Interviewer: The binder covers a largely helical surface, along with an adjoining loop and the chain's end, on an antitoxin Xre/MbcA/ParS-like toxin-binding domain-containing protein from Bacteroidota.

The target sequence is: MSKKFILEEPAIAYNILDDKDAYSLIYAIKKGIKYTFFEQLSKLGPFTSRDWSGFLHLSERSMQRYKKDGGIFGTVSSEKIVEITMLYKYGVSVFGEKQKFDSWLNIKNVALGGIKPKELLDTSFGIGLIKDELSNIEYGVLA

The starting minibinder, 78 residues long, is: MSETLEQRYAGEDERVYEIAKKLQRAAASGPYAIELFLEKLGVPKDSEPYKILKEAGIDFPKLEQAQIKIMELLVEAQ

Co-folded model of the target and the binder:
């Protein structure tokens, strides 16, 4: 039973966003993401607690407080959590393997101005640049 | 070096030009994008193109030169 939900990535967290329409996601974001659910989502990717504090523009101390209290993120933070998680799932689908995409995120990239792609995840504009580059790889290289 | 892909591969099949364009684009995104393209083309993993890619590592000047050399090998294998 649990073996079907225990892959290298948490099966429940991996599937949670697959069946959601846009209105369900908007509702969930407005209600706010619970820390425990964020914790499940964060296990999908290679990002540290420090990375996430940067992505969400929250101090590491604030992140620890959410963890300790079982808190619920505000709408802005919740939207970022969902946006980055969906981007990560897309990137893995383009590269076919988690390990390849994780490595790509962590290596300076000429197409992105010579910085590591993961460094762009702290703004919506930067997230857009990553989406564009993944699309270029998917449709401009692999198609 | 300042020549366009169209100038470099003038007179080649349209397929050769398209492969060259895709390989050059992948190199700008790093070695893992090149690897994905070689896999799509069915290039054997123990072949010279993969050895050249591995030797270039994550150094972008080396990756640029690697993609040119890999492309030369792909043309020769036609």
């Amino acid at each position: 039973m649990s073996k079907k939900f225990i892959l290298e990535e948490p099966a429940i967290a991996y599937n949670i966003l697959d069946d959601k329409d846009a209105y369900s996601l908007i509702y969930a974001i407005k209600k706010g993401i619970k820390y425990t659910f964020f914790e499940q989502l964060s296990k999908l990717g290679p990002f540290t607690s420090r990375d996430w504090s940067g992505f969400l523009h929250l101090s590491e101390r604030s992140m620890q407080r959410y963890k300790k209290d079982g808190g619920i993120f505000g709408t802005v933070s919740s939207e970022k959590i969902v946006e980055i998680t969906m981007l990560y799932k897309y990137g893995v689908s383009v590269f076919g393997e988690k390990q390849k995409f994780d490595s790509w995120l962590n290596i300076k990239n000429v197409a992105l101005g010579g910085i590591k792609p993961k460094e762009l995840l702290d703004t919506s504009f930067g997230i857009g640049l990553i989406k564009d580059e993944l699309s270029n790889i998917e449709y401009g290289v692999l198609a | 070096m300042s020549e366009t892909l169209e100038q470099r591969y003038a007179g080649e099949d349209e397929r050769v030009y398209e492969i060259a364009k895709k390989l050059q684009r992948a190199a700008a995104s790093g070695p893992y994008a090149i690897e994905l393209f070689l896999e799509k083309l069915g290039v054997p993993k123990d072949s010279e193109p993969y050895k050249i890619l591995k030797e270039a590592g994550i150094d972008f000047p080396k990756l640029e030169q690697a993609q040119i050399k890999i492309m030369e090998l792909l043309v020769e294998a036609q």

What does that surface offer?

Designer: The target presents hydrophobic side chains at F95, W104, I107, I137, V141 and L142, charges at K100 and E133, and backbone groups along the loop from N109 to A111 and at its last residue, A143. All structures and binding effects here are computed, not measured. Each variant carries a binder mutation and is compared with the baseline, the best design so far.

Interviewer: Is K to H at position 22 favourable or unfavourable for binding?

Designer: Unfavourable, by prediction. In binder helix 2, K22 lies against target V141 and hydrogen bonds to the backbone of A143. H22 touches only target G140, and other contacts shift, with both gains and losses. The shorter side chain probably cannot reach the target's end.

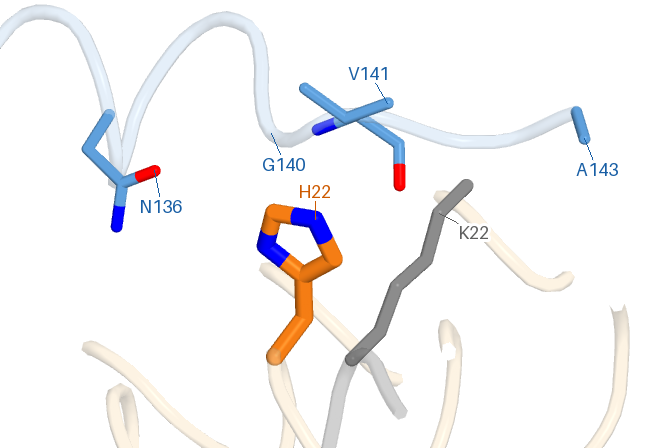
K to H at position 22 is shown near target G140, V141 and A143, with the old side chain gray, the new one orange and target residues blue. Dashes in these pictures mark polar contacts in a single prediction; the text follows the consensus of the predictions, so the two can differ.

Interviewer: Is F to Y at position 37 expected to keep, gain or lose binding?

Designer: It is expected to gain binding, and this variant becomes the baseline. Either ring, in binder helix 3, rests on target V141. The added hydroxyl finds no evident partner, so the contacts leave the gain unexplained.

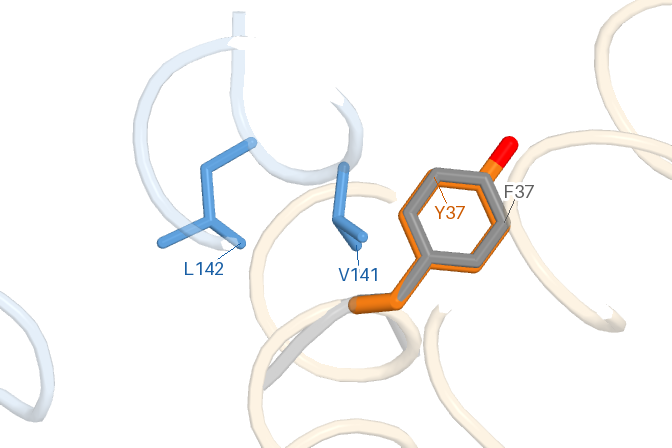
F to Y at position 37 is shown beside target V141 and L142.

Interviewer: Should Y to R at position 32 be considered a gain-of-binding mutation?

Designer: Yes, it gains predicted binding and joins Y37 in the baseline. This helix 3 residue still touches target F95 and S103, trades I107 for W104, and adds a hydrogen bond to S103, while binder S29 loses contact with target I137. A long side chain with a polar tip plausibly suits this mixed aromatic and polar patch.

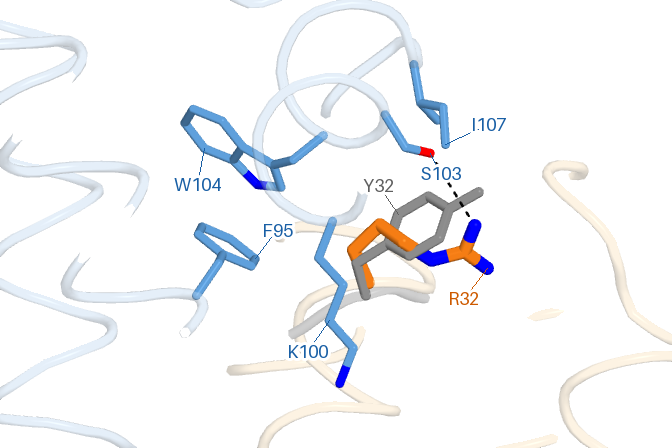
Y to R at position 32 is shown with target F95, S103, W104 and I107.

Interviewer: What happens to binding with E to F at position 39?

Designer: Predicted binding decreases sharply. E39, in binder helix 3, forms a salt bridge with target K100, whereas the variant has no reliable placement. A bulky ring may suit this polar spot poorly, though the cause is uncertain.

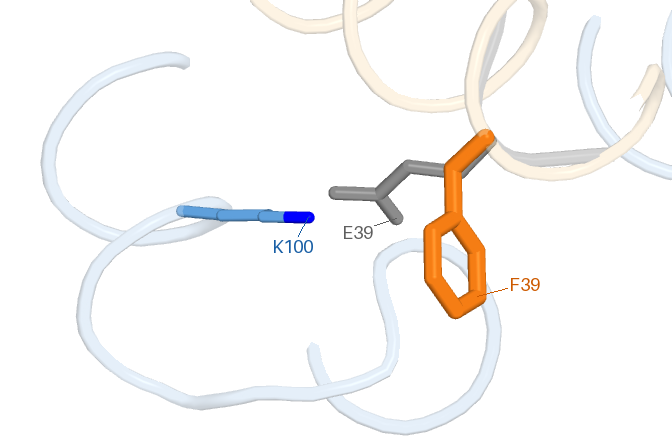
E to F at position 39 is overlaid on the baseline pose near target K100.

Interviewer: Does the variant with K to V at position 22 outperform the baseline?

Designer: No, it is predicted to underperform. V22 keeps the contact with target V141 but cannot hydrogen bond to the A143 backbone. Binder K40 picks up such a bond, apparently without making up the difference.

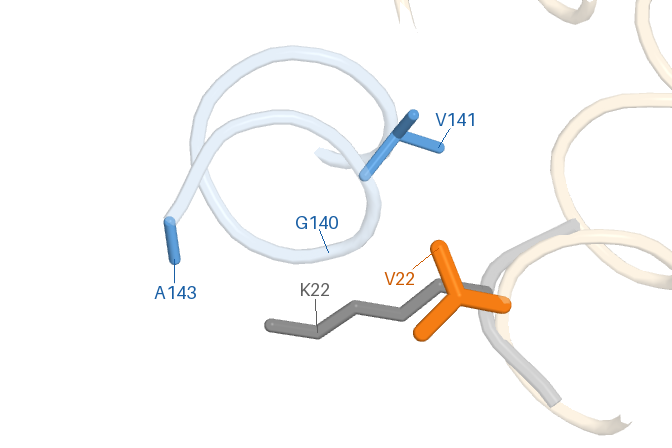
K to V at position 22 is shown near target V141 and A143.

Interviewer: Does binding get worse or better with K to D at position 40?

Designer: Much worse, the prediction says. From binder helix 3, K40 leans on target L142 and hydrogen bonds to its backbone. With D40, no dependable complex emerges. A short acid cannot donate that bond, which may be the reason.

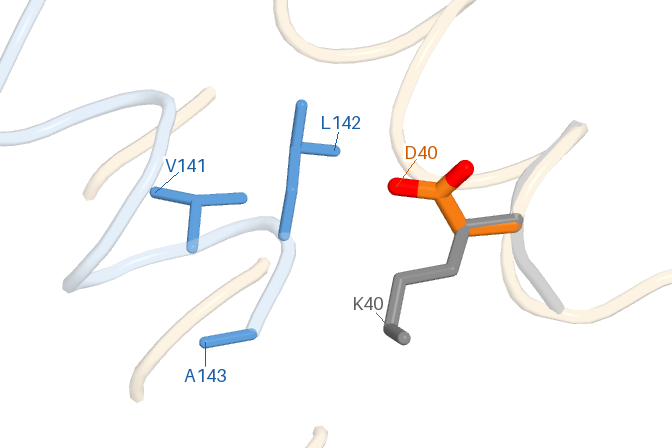
K to D at position 40 is overlaid on the baseline pose near target L142 and A143.

Interviewer: Is P to S at position 31 favourable or unfavourable?

Designer: Strongly unfavourable for modelled binding. P31, early in binder helix 3, touches target I107, and the variant's placement is uncertain. The proline ring may supply both a nonpolar contact and a rigidity that serine lacks.

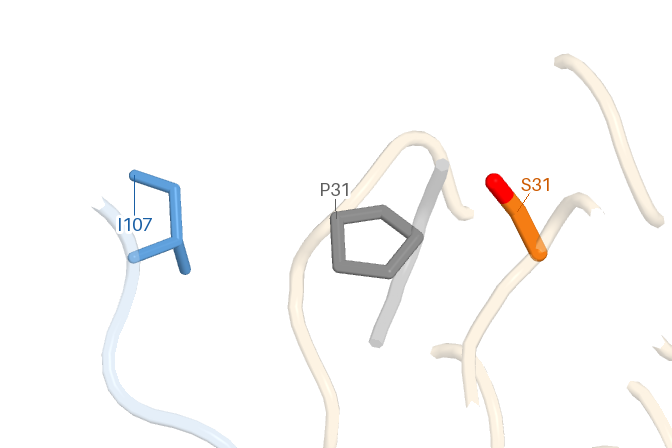
P to S at position 31 is shown beside target I107.

Interviewer: Would Y to W at position 37 keep, gain or lose binding?

Designer: It is expected to lose a great deal. Binder Y37 sits against target V141, but W37 leaves the binding arrangement unresolved. The larger double ring may not fit the available space.

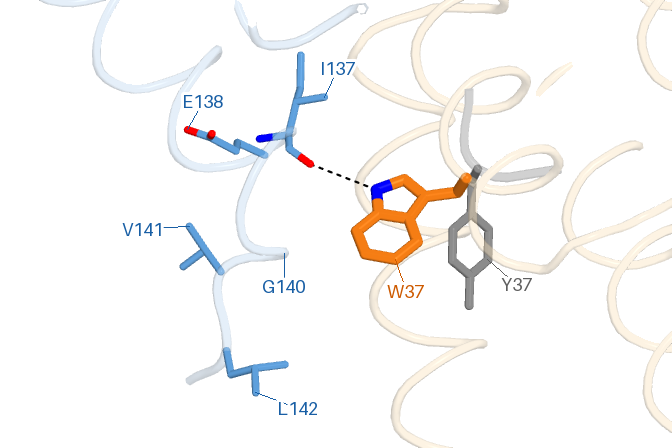
Y to W at position 37 is shown with target I137, V141 and L142.

Interviewer: Does V to I at position 43 count as a gain-of-binding mutation?

Designer: No, computed binding falls steeply. V43 lies in a binder loop without any consistent target contact, yet the variant cannot be placed reliably. The contacts do not explain this.

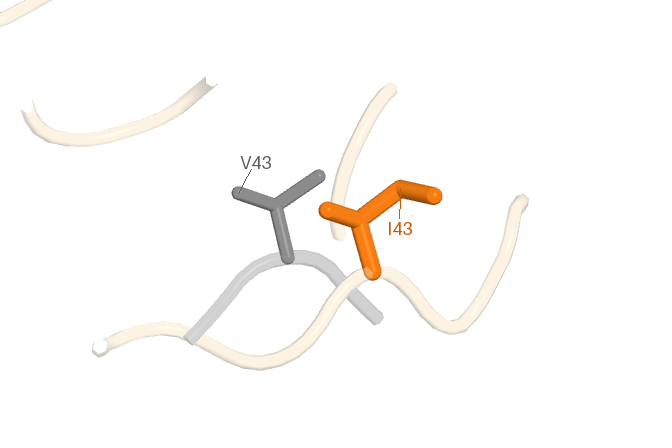
V to I at position 43 is shown with no target residue close enough to draw.

Interviewer: If L to K at position 36 is introduced, what happens to binding?

Designer: Predicted binding decreases greatly. L36, in binder helix 3, nestles against target F95 and L142. With K36 the binder sits differently, and the lysine hydrogen bonds to the backbone of target A143 instead. The hydrophobic patch probably tolerates a charge poorly.

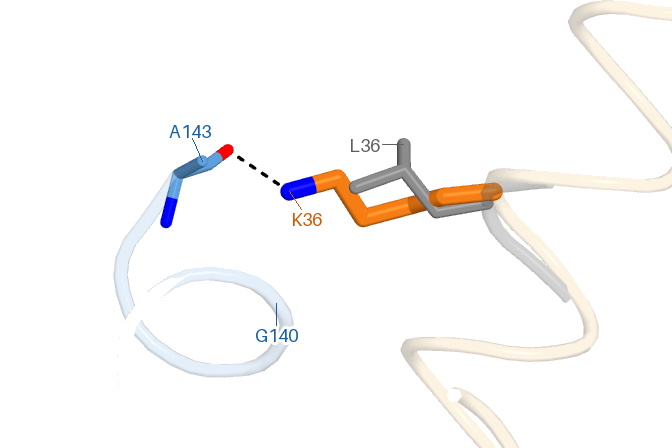
L to K at position 36 is shown near target G140 and A143, with the old binder overlaid on the new pose.

Interviewer: Is it correct that Y to R at position 37 outperforms the baseline?

Designer: No, it is predicted to underperform badly. The ring's contact with target V141 gives way to an uncertain complex. A flexible, charged side chain is presumably a poor cover for that nonpolar residue.

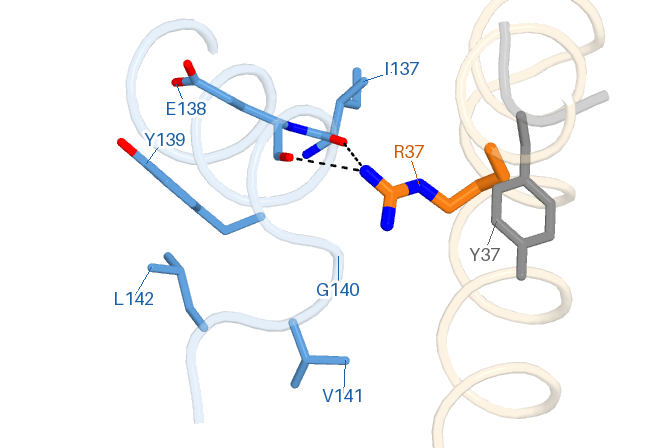
Y to R at position 37 is shown along the target stretch from I137 to L142.

Interviewer: Is binding worse or better with K to Q at position 40?

Designer: Far worse, as modelled. No trustworthy arrangement replaces the one in which binder K40 holds target L142. Since neutral Q fails as acidic D does, lysine's reach or positive charge seems to matter.

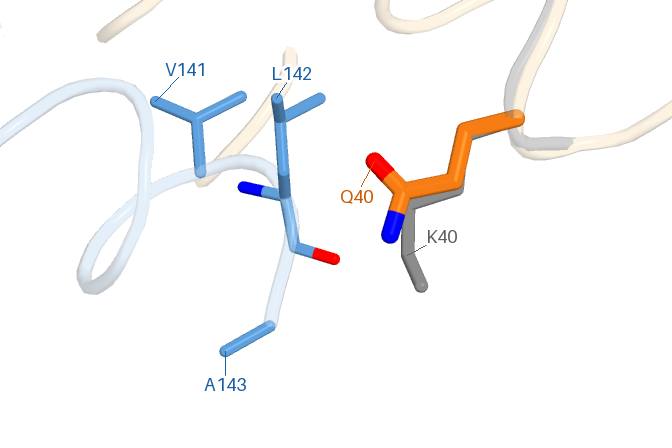
K to Q at position 40 is overlaid on the baseline pose near target L142 and A143.

Interviewer: Is Y to V at position 37 favourable or unfavourable?

Designer: Very unfavourable for predicted binding. The variant has no settled position, and valine may be too short to reach target V141 as the ring does. Together with W and R, this suggests a preference for a single aromatic ring.

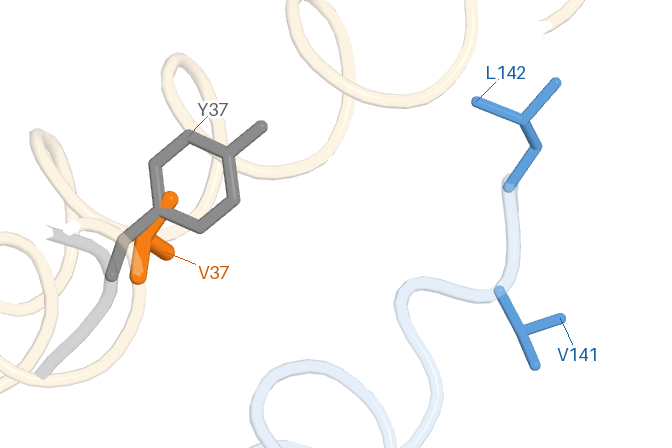
Y to V at position 37 is shown beside target V141 and L142.

Interviewer: Should K to Q at position 22 keep, gain or lose binding?

Designer: A large loss is expected. Binder K22 spans target V141 and A143, while Q22 yields no convincing complex. H, V and Q all lack lysine's long, charged arm, but the contacts do not show why Q falls so far.

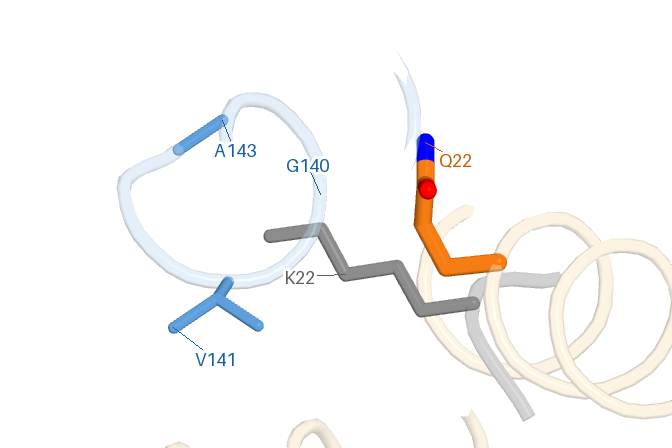
K to Q at position 22 is shown near target V141 and A143.

Interviewer: Is A to G at position 33 a gain-of-binding mutation?

Designer: No, it loses heavily in predicted binding. Binder A33 only grazes target F95, yet G33 leaves the docking in doubt. Glycine may destabilise helix 3, which carries several interface residues.

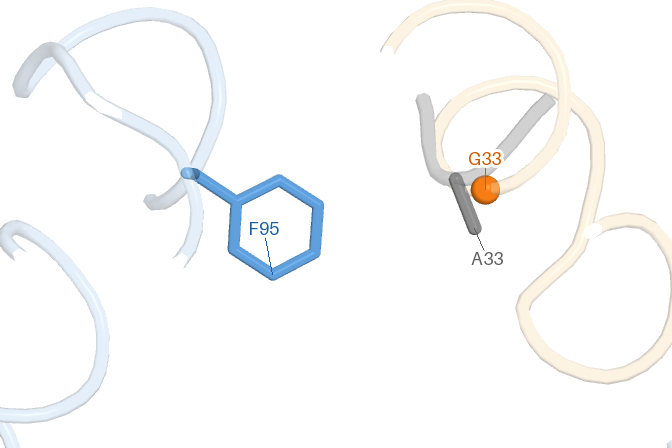
A to G at position 33 is overlaid on the baseline pose near target F95.

Interviewer: What does E to K at position 39 do to binding?

Designer: Predicted binding stays about level, and the baseline keeps E39. The salt bridge with target K100 becomes a pair of nearby positive charges at little apparent cost. That bridge therefore seems dispensable, and its loss alone is unlikely to explain the result with F.

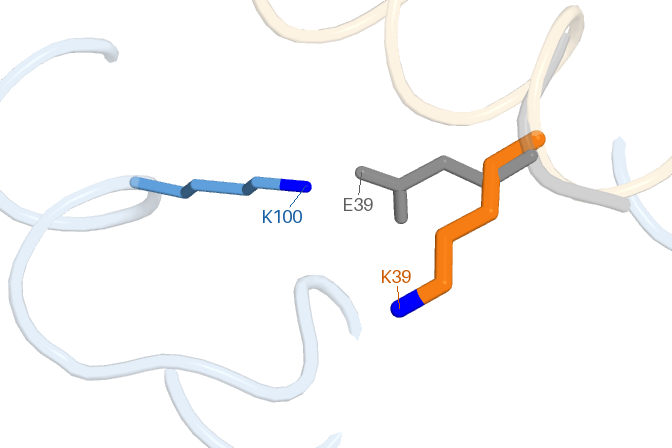
E to K at position 39 is shown beside target K100.

Interviewer: Does R to A at position 25 outperform the baseline?

Designer: No, it falls far short in computed binding. R25, in binder helix 2, forms a salt bridge with target E133 and lies against V141. Alanine has neither the charge nor the reach, which may be why the variant finds no clear seat.

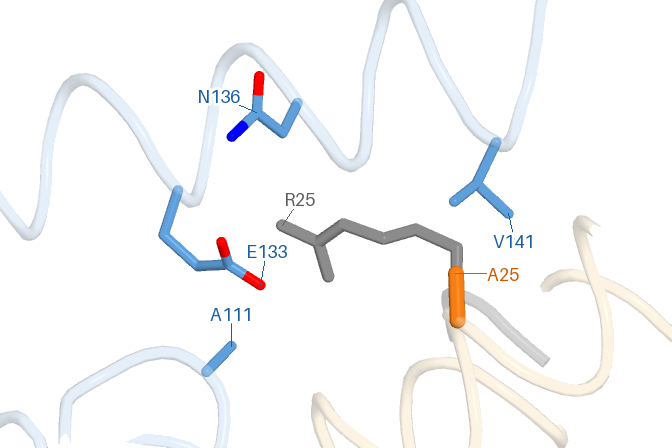
R to A at position 25 is overlaid on the baseline pose near target E133 and V141.

Interviewer: Does binding get worse or better with I to D at position 58?

Designer: Better, by prediction, so D58 enters the baseline. This binder loop residue touches target I107 before and after. Elsewhere, binder S29 regains target I137, and binder R32 now meets target K100. The benefit may be indirect, since the acid makes no new target contact itself.

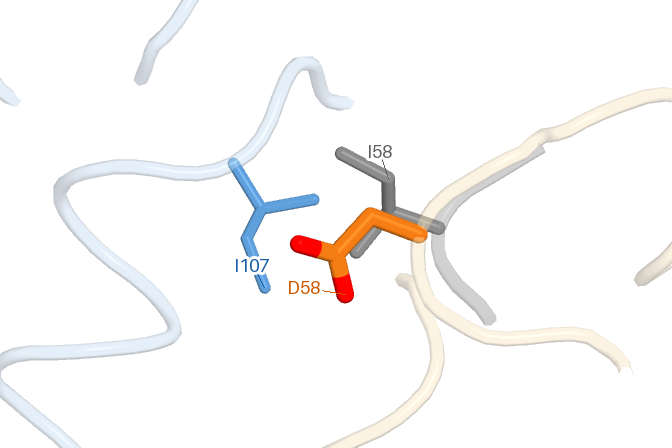
I to D at position 58 is shown beside target I107.

Interviewer: Is S to T at position 29 favourable or unfavourable?

Designer: Strongly unfavourable for predicted binding. S29, in binder helix 2, hydrogen bonds with target W104, N109 and E133. T29 keeps the E133 bond and a backbone bond to N109, but loses the other N109 bond and merely touches W104. Binder A28 also loses its backbone bond to target V110, and binder R32 its contact with target K100. The extra methyl probably crowds a tight polar site.

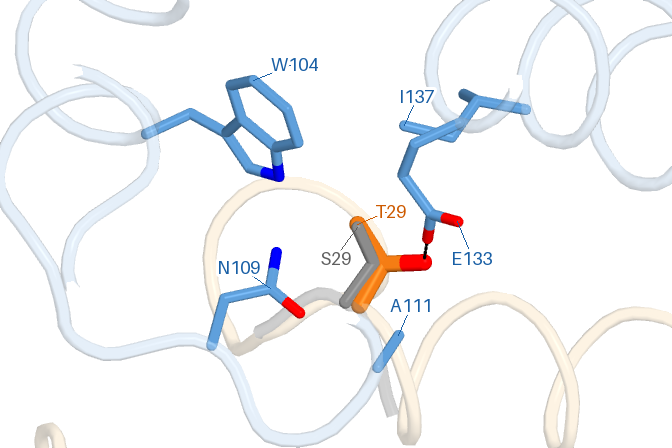
S to T at position 29 is shown among target W104, N109, E133 and I137.

Interviewer: Which design is best overall?

Designer: The one combining F to Y at position 37, Y to R at position 32 and I to D at position 58. Its predicted binding is far better than the starting design's, and its interface is modelled with confidence.

Its sequence is: MSETLEQRYAGEDERVYEIAKKLQRAAASGPRAIELYLEKLGVPKDSEPYKILKEAGDDFPKLEQAQIKIMELLVEAQ

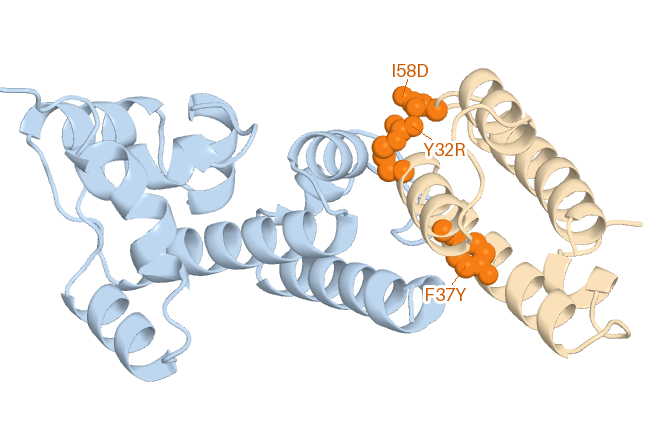
The whole final complex is shown with the target pale blue, the binder pale orange and the side chains that differ from the start as orange spheres.

Interviewer: What does this target want from a binder?

Designer: The predictions favour long, positive side chains at binder positions 22, 25 and 40: lysines to bond with the backbone at the target's end, and arginine to pair with target E133. They favour a small serine at 29 beside target W104 and N109, hydrophobic leucine at 36 against target F95 and L142, and a single aromatic ring at 37, preferably Y, on target V141. R is preferred over Y at binder position 32, and D over I at 58, while position 39 accepts either E or K.

They argue against extra bulk at 29, a positive charge at 36, W, R or V at 37, and F at 39. They also favour keeping binder P31, A33 and V43, where even small mutations are costly despite limited or no contact with the target.